# Side-chain changes in a nanobody directed at a VOC family protein

Target, a VOC family protein from Pseudomonadota: MRSQDGQAPRWMYYIGVEDIDAAMEKIKAGGGQVLNGPHQIPGGEYSLHARDPQGAAFGLVGPRIAQR

Starting nanobody, numbered sequentially along the chain, as is the target: QVQLQESGGGLVQAGGSLRLSCTASGRTSSIYAMGWFRQAPGKDREFVAAIKWRSGNTDNAGSVKGRFTISRDNAKNTVYLQMNSLKPEDTAVYYCAAQDRLPGPIRIYKIYWGQGTQVTVSS

Predicted structure:
Amino acid sequence: MRSQDGQAPRWMYYIGVEDIDAAMEKIKAGGGQVLNGPHQIPGGEYSLHARDPQGAAFGLVGPRIAQR
Amino acid sequence: QVQLQESGGGLVQAGGSLRLSCTASGRTSSIYAMGWFRQAPGKDREFVAAIKWRSGNTDNAGSVKGRFTISRDNAKNTVYLQMNSLKPEDTAVYYCAAQDRLPGPIRIYKIYWGQGTQVTVSS
């Protein structure tokens, strides 16, 4: 029973991108999956959590340039 | 490596004002931005206001624009949230957050959260 326990601190680190919406589209086009977000964070940028096509989880942060 | 301490919460009547403070301690030299979020019972945590550390640029959520003002004191590593014209719907736990830029060639951030301070607005 070693699933994630709440908003576990394991995803406190985020890699910066220039456009969070463009990054979401690249994740989906590359076979990945957006797990949650984008959610706003300090500084006015947005964070998200995602999984690559091999199932590895990662976090991104960046501004929102385009409309939703 | 960064600790956040909120203060200034409490009970206030509708129409009143309250000022929240959040002091960052520890390795604060790389803080990029700080801000405030809130979570009411049964709702998701939502963005309230933020300030970028170097530029001083601020951003406020639409629901509090014109009523809440974020500011900072660089010498004290402290941000403030001045909350005016408070409404019962502003009742929530308010969290301070800091976005820290980690050293290195790749842009990587770490997000720190405070423990939260309760704001209760009575009608």

All structures and binding outcomes here are computed predictions, untested by experiment.

Candidate 1. Ala33Val in CDR1, with Ala97Ile and Arg107Ile in CDR3, makes the modelled interaction weaker than in the starting design, which remains the running best. No reliable pose emerges. Binder Arg107 had formed a salt bridge with target Glu45 and hydrogen bonds to the backbone of target Gly16 and Val17. Isoleucine cannot supply the charge, and the other changes add bulk near target Pro42, so any of the three may contribute.

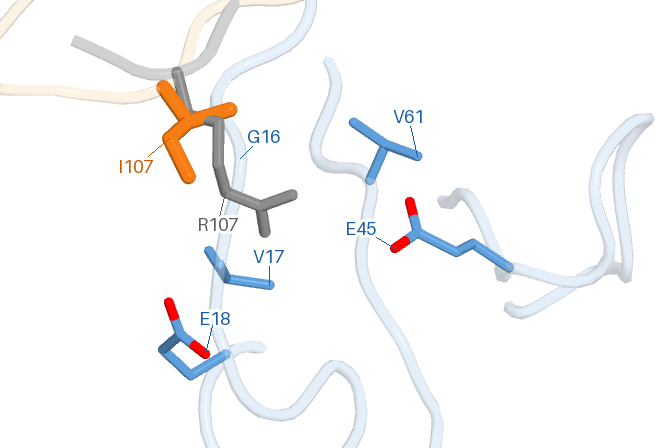
Arg107Ile beside target Gly16, Val17 and Glu45, with the old side chain gray, the new one orange and target residues blue. In every panel, a dashed line is a polar contact in that particular model; the text counts only contacts that most of the models share.

Candidate 2. Ala33Val, Arg107Gln and CDR3's Lys110Glu together weaken the modelled interaction and are dropped. The pose is uncertain. Glutamine can hydrogen-bond but cannot form a salt bridge with target Glu45, while binder position 110 reverses its charge against target Tyr13. Like candidate 1, this one both enlarges Ala33 and removes Arg107, leaving those effects unseparated.

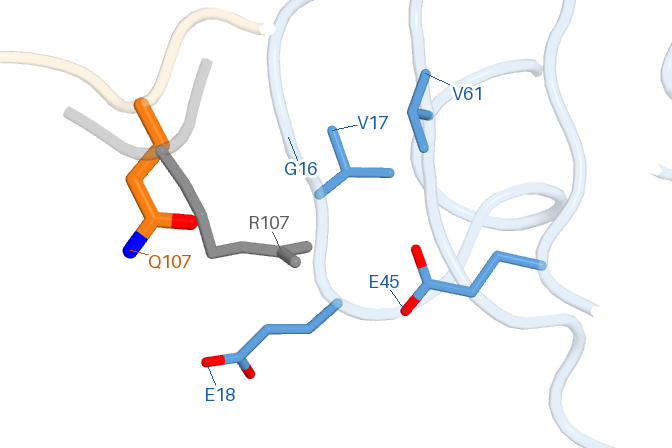
Arg107Gln beside target Gly16, Val17 and Glu45.

Candidate 3. With Gly35Ser in CDR1, the modelled interaction gets weaker, and glycine stays. Binder Gly35 only grazes target Pro42, yet the serine variant has no dependable pose. There may be little room here for even a small side chain.

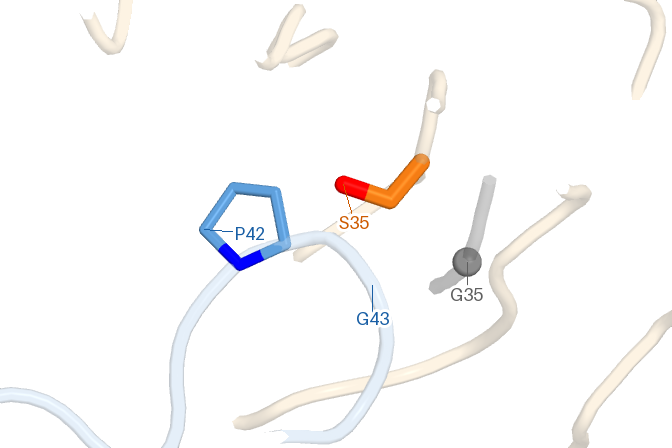
Gly35Ser near target Pro42 and Gly43.

Candidate 4. Ile106Phe in CDR3 gives a weaker modelled interaction and is not kept. The binder's isoleucine made only marginal contact with target Ile15, and the variant cannot be placed confidently. So light a contact does not explain the loss.

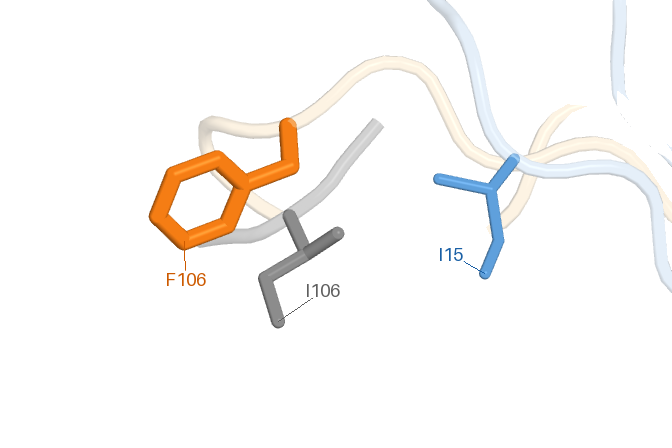
Ile106Phe near target Ile15.

Candidate 5. Ala98Leu and Gln99Glu, both in CDR3, strengthen the modelled interaction, producing a new running best. Binder Glu99 lies against target Ile41 and Pro42 as glutamine did, and adds a hydrogen bond to the backbone of target Gly43. A carboxylate is a good acceptor for a backbone NH, which may explain the gain, although the leucine, still just brushing Pro42, could contribute. Binder Tyr109 gains contact with target Gly16 and a hydrogen bond to Glu45, while binder Asp59 loses its bond to target Gln40.

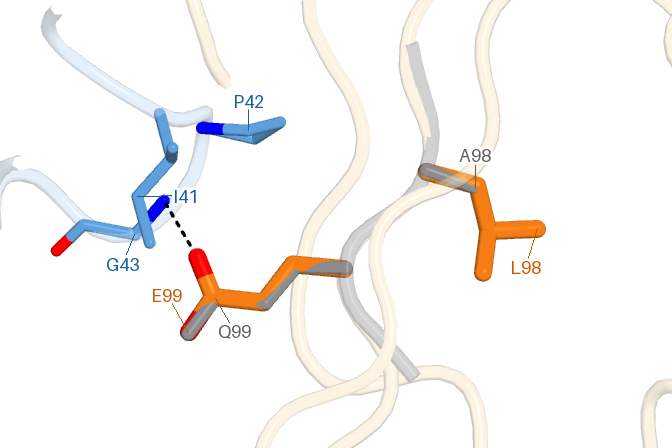
Gln99Glu and Ala98Leu near target Ile41, Pro42 and Gly43, with the old binder laid onto the new pose.

Candidate 6. After Met34Tyr in CDR1, the modelled interaction is stronger, and the change is carried forward. Both side chains scarcely reach target Pro42, so direct contact offers no explanation. Binder Tyr109 trades its packing on target Gly16 for Ile41, which hints at an indirect effect on how the nanobody sits.

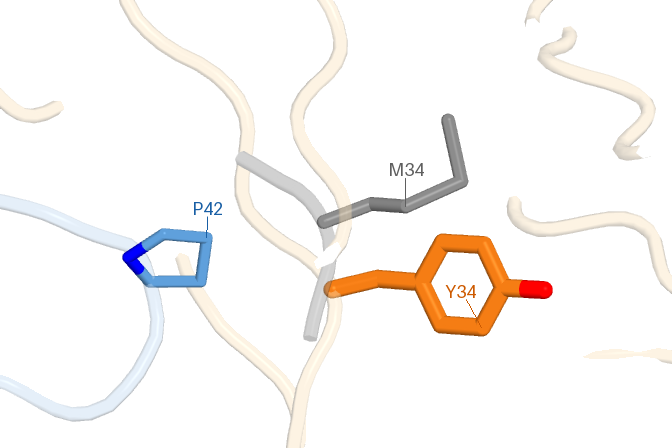
Met34Tyr near target Pro42.

Candidate 7. Gly35Arg with Ile108Thr in CDR3 makes the modelled interaction much weaker, and both are discarded. Binder Ile108 had rested on target Tyr13 and Ile15, whereas the smaller, polar threonine only skims them. Arg35 makes little contact, merely grazing target Ile41. The pose shifts, and binder Tyr32, Ala33 and Phe37 lose their packing on target Gly43, Pro42 and Gln40, respectively. New contacts from binder Arg107 to target Val61 and binder Trp113 to target Arg10 do not compensate. Crowding at 35 and lost hydrophobic contact at 108 are both plausible causes.

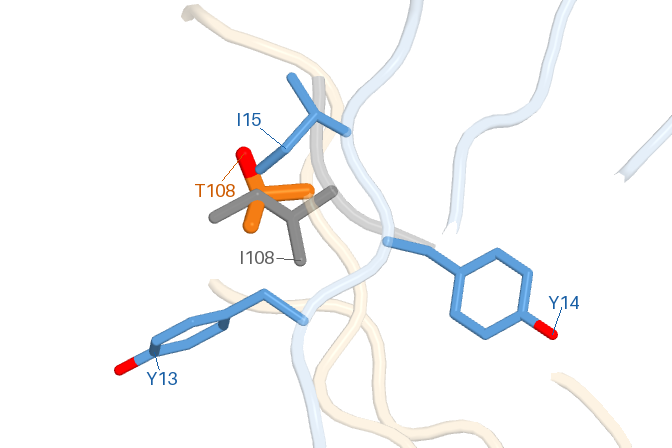
Ile108Thr beside target Tyr13, Tyr14 and Ile15.

Candidate 8. Ala50Met in CDR2, with Asp100Gly and Lys110Glu in CDR3, yields a stronger modelled interaction, and all three enter the running best. Binder Met50 keeps the contact with target Pro42 and offers its ring more nonpolar surface. Glu110 lies on target Tyr13 as lysine did, and position 100 has no persistent contact before or after. Binder Tyr109 returns from target Ile41 to Gly16. The gain comes despite binder Glu99 now lying near the like charge of target Glu45, and no single change can be credited.

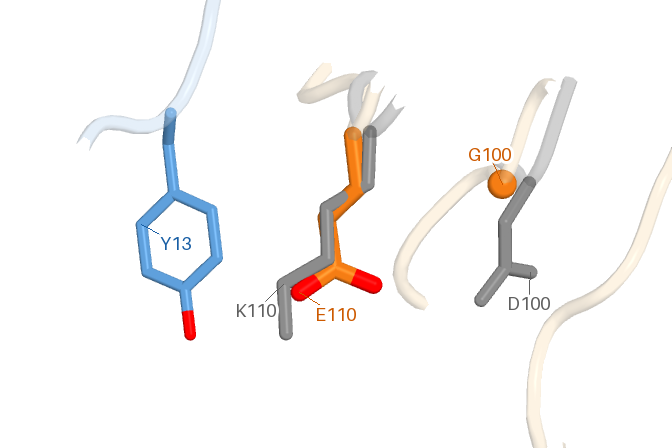
Lys110Glu and Asp100Gly, shown with target Tyr13.

Candidate 9. The modelled interaction gets much weaker with Gly35His, Leu98Ile and Tyr109Phe, so the running best stands. No credible pose is found. Phenylalanine lacks the hydroxyl available to binder Tyr109 for bonding to target Glu45, and Leu98 had only been at the edge of target Pro42. Histidine is a reasonable suspect, since serine alone at binder position 35 was already unfavorable.

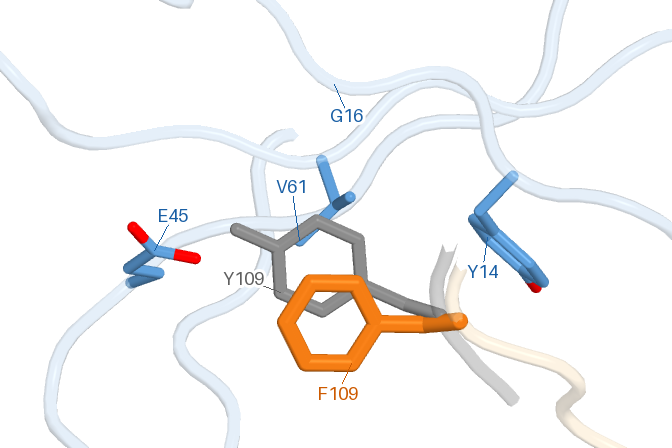
Tyr109Phe among target Tyr14, Gly16, Glu45 and Val61.

Candidate 10. Leu102Tyr, Ile106Pro and Tyr109Phe, all in CDR3, make the modelled interaction stronger and become part of the running best. Binder Phe109 gives up the hydrogen bond to target Glu45 and the packing on Tyr14, but keeps its backbone bond to Tyr14 and its contacts with Gly16 and Val61. Tyr102 loses leucine's contact with target Tyr13, and Pro106 lightly touches target Ile15. Binder Ala33 leaves target Pro42, and binder Gln1 leaves target Trp11. With mostly losses among the contacts, the gain may come from proline stiffening the loop, or from binder Glu99 no longer lying close to target Glu45.

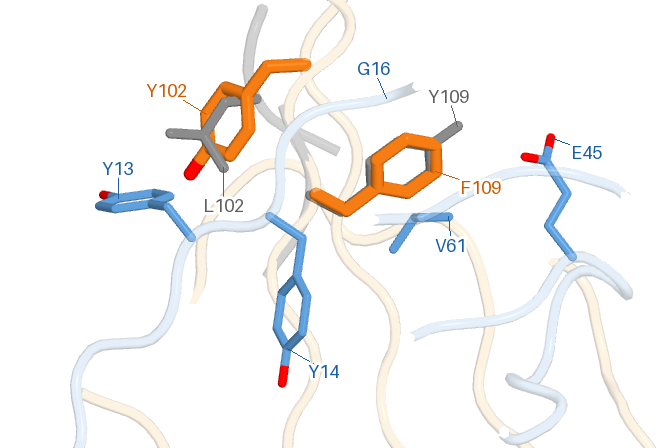
Tyr109Phe and Leu102Tyr with target Tyr13, Tyr14, Gly16, Glu45 and Val61.

Candidate 11. Ala97Tyr plus Phe109Leu weakens the modelled interaction greatly, and neither is retained. The model settles on no trustworthy pose. Binder Ala97 now sits directly against target Pro42, where a tyrosine may not fit. Leucine also removes the flat ring that covered target Gly16 and Val61, and either change could be responsible.

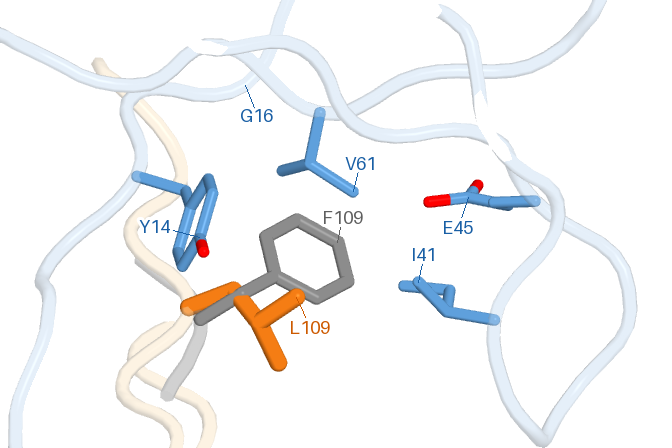
Phe109Leu among target Tyr14, Gly16, Ile41, Glu45 and Val61.

Candidate 12. Phe109Tyr alone leaves the modelled interaction about the same, and phenylalanine is kept. The restored tyrosine hydrogen-bonds to target Glu45, and binder Pro106 and Ile108 gain packing on target Ile15. However, binder Arg107 loses its salt bridge to Glu45 and its bond to target Val17, and binder Glu99 again approaches Glu45. These effects appear to cancel, suggesting that the gain in candidate 10 owes more to positions 102 or 106.

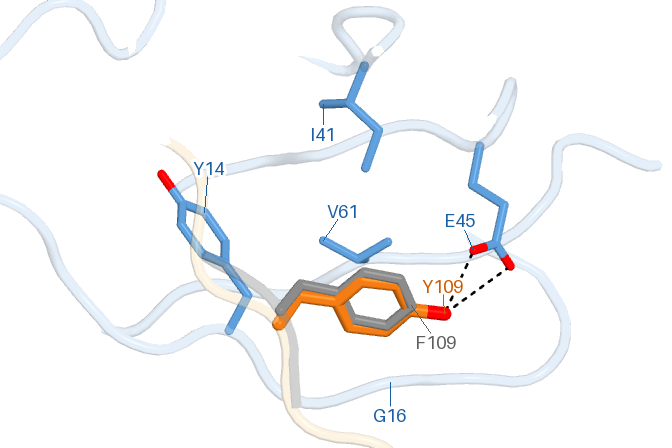
Phe109Tyr among target Tyr14, Gly16, Ile41, Glu45 and Val61.

Candidate 13. A weaker modelled interaction follows Tyr34Met, Phe109Tyr and Glu110Ala, which are set aside. Binder Glu110 both packs against and hydrogen-bonds to target Tyr13 in the running best, and alanine does neither. Met34 stays peripheral to target Pro42, and the exchange between binder Tyr109 and Arg107 at target Glu45 recurs. Since Phe109Tyr alone was neutral, the likely causes are the lost Tyr13 contacts, the reversal of candidate 6's gain, or both.

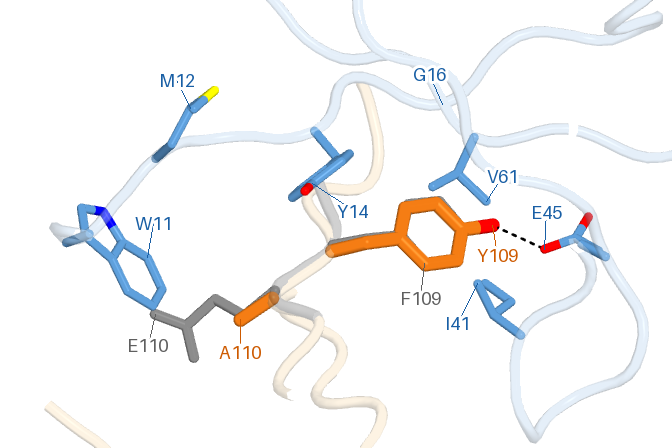
Phe109Tyr and Glu110Ala with target Trp11, Met12, Tyr14, Gly16, Glu45 and Val61.

Candidate 14. Gly35Lys, Ile108Thr and CDR3's Ile111Met leave the modelled interaction far weaker, and the running best is unchanged. The pose is unresolved. Binder Ile108 had packed on target Tyr13, and Ile111 on target Tyr14 and Ile41. Threonine is less hydrophobic, methionine is more flexible, and lysine puts a long charged chain where there was none. Their separate costs are unknown.

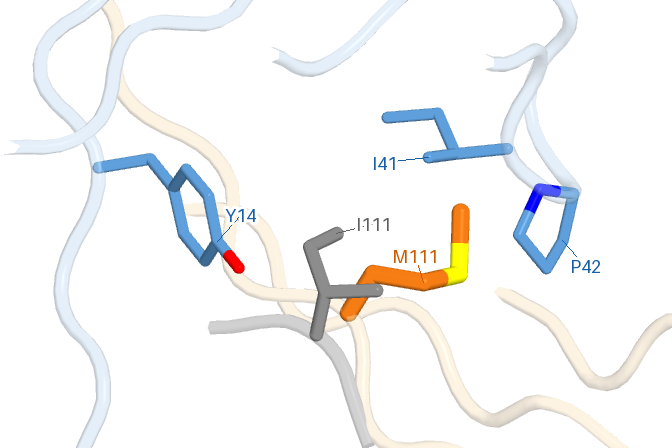
Ile111Met near target Tyr14, Ile41 and Pro42, with the variant laid onto the earlier design's pose.

Candidate 15. With Ala97Met, Glu99Gln and Ile111Tyr, the modelled interaction becomes much weaker, and none is adopted. No convincing pose results. Glutamine replaces the binder carboxylate that bonded to target Gly43. The other changes add bulk where binder Ala97 met target Pro42 and binder Ile111 met target Tyr14 and Ile41, so overpacking may contribute.

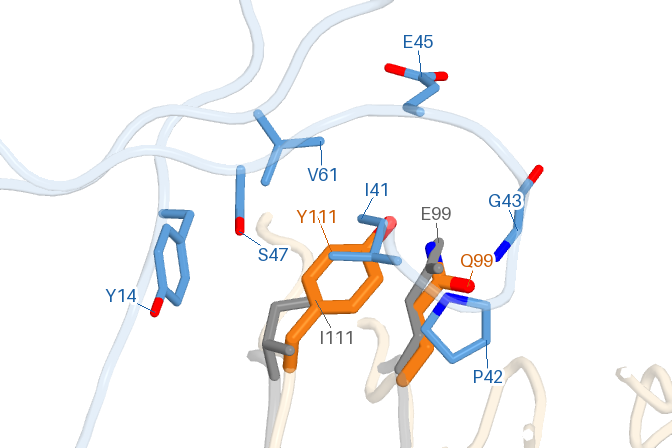
Ile111Tyr and Glu99Gln near target Tyr14, Ile41, Pro42 and Gly43, with the variant laid onto the earlier design's pose.

Candidate 16. Ile111Arg sharply weakens the modelled interaction, and isoleucine stays. The variant lacks a reliable pose. As the only change, it shows that this binder position is sensitive, probably because a long, charged side chain suits the hydrophobic surface of target Tyr14 and Ile41 poorly.

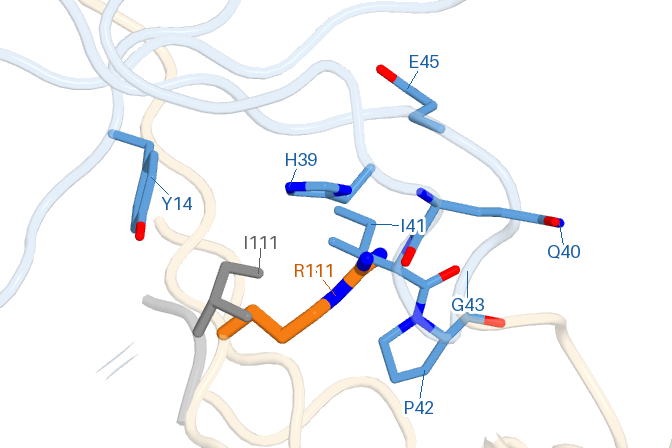
Ile111Arg near target Tyr14, Ile41 and Pro42, with the variant laid onto the earlier design's pose.

The overall best is candidate 10, which has a confidently modelled interface and a much stronger predicted interaction than the starting design. It carries Met34Tyr, Ala50Met, Ala98Leu, Gln99Glu, Asp100Gly, Leu102Tyr, Ile106Pro, Tyr109Phe and Lys110Glu.

Final sequence: QVQLQESGGGLVQAGGSLRLSCTASGRTSSIYAYGWFRQAPGKDREFVAMIKWRSGNTDNAGSVKGRFTISRDNAKNTVYLQMNSLKPEDTAVYYCALEGRYPGPPRIFEIYWGQGTQVTVSS

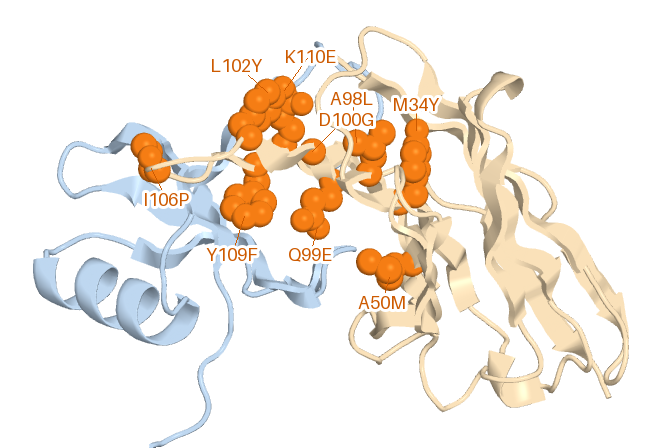
The final complex, with the target pale blue, the binder pale orange and side chains that differ from the start as orange spheres.

The predictions favor a binder whose CDR3 runs along the target strand from Tyr13 to Gly16, with backbone hydrogen bonds from binder positions 107 and 109. The preferred binder side chains there are isoleucine at 108 and glutamate at 110 against target Tyr13, phenylalanine or tyrosine at 109 over target Gly16 and Val61, and a compact hydrophobe such as isoleucine at 111 against target Tyr14 and Ile41. Binder Arg101 and Arg107 supply positive charge for target Glu45.

The target's Gln40 to Gly43 segment is best covered by largely nonpolar binder residues, here Tyr32, Phe37, Phe47, Met50 and Ala97, with Glu99 bonding to the Gly43 backbone. Tyrosine at binder position 34 is also favored, apparently indirectly. The clearest things to avoid in the binder are a side chain at 35, arginine at 111 and phenylalanine at 106. Enlarging Ala33 or Ala97, replacing Arg107 and placing threonine at 108 also accompany weaker predicted binding, though each was tried only in combination.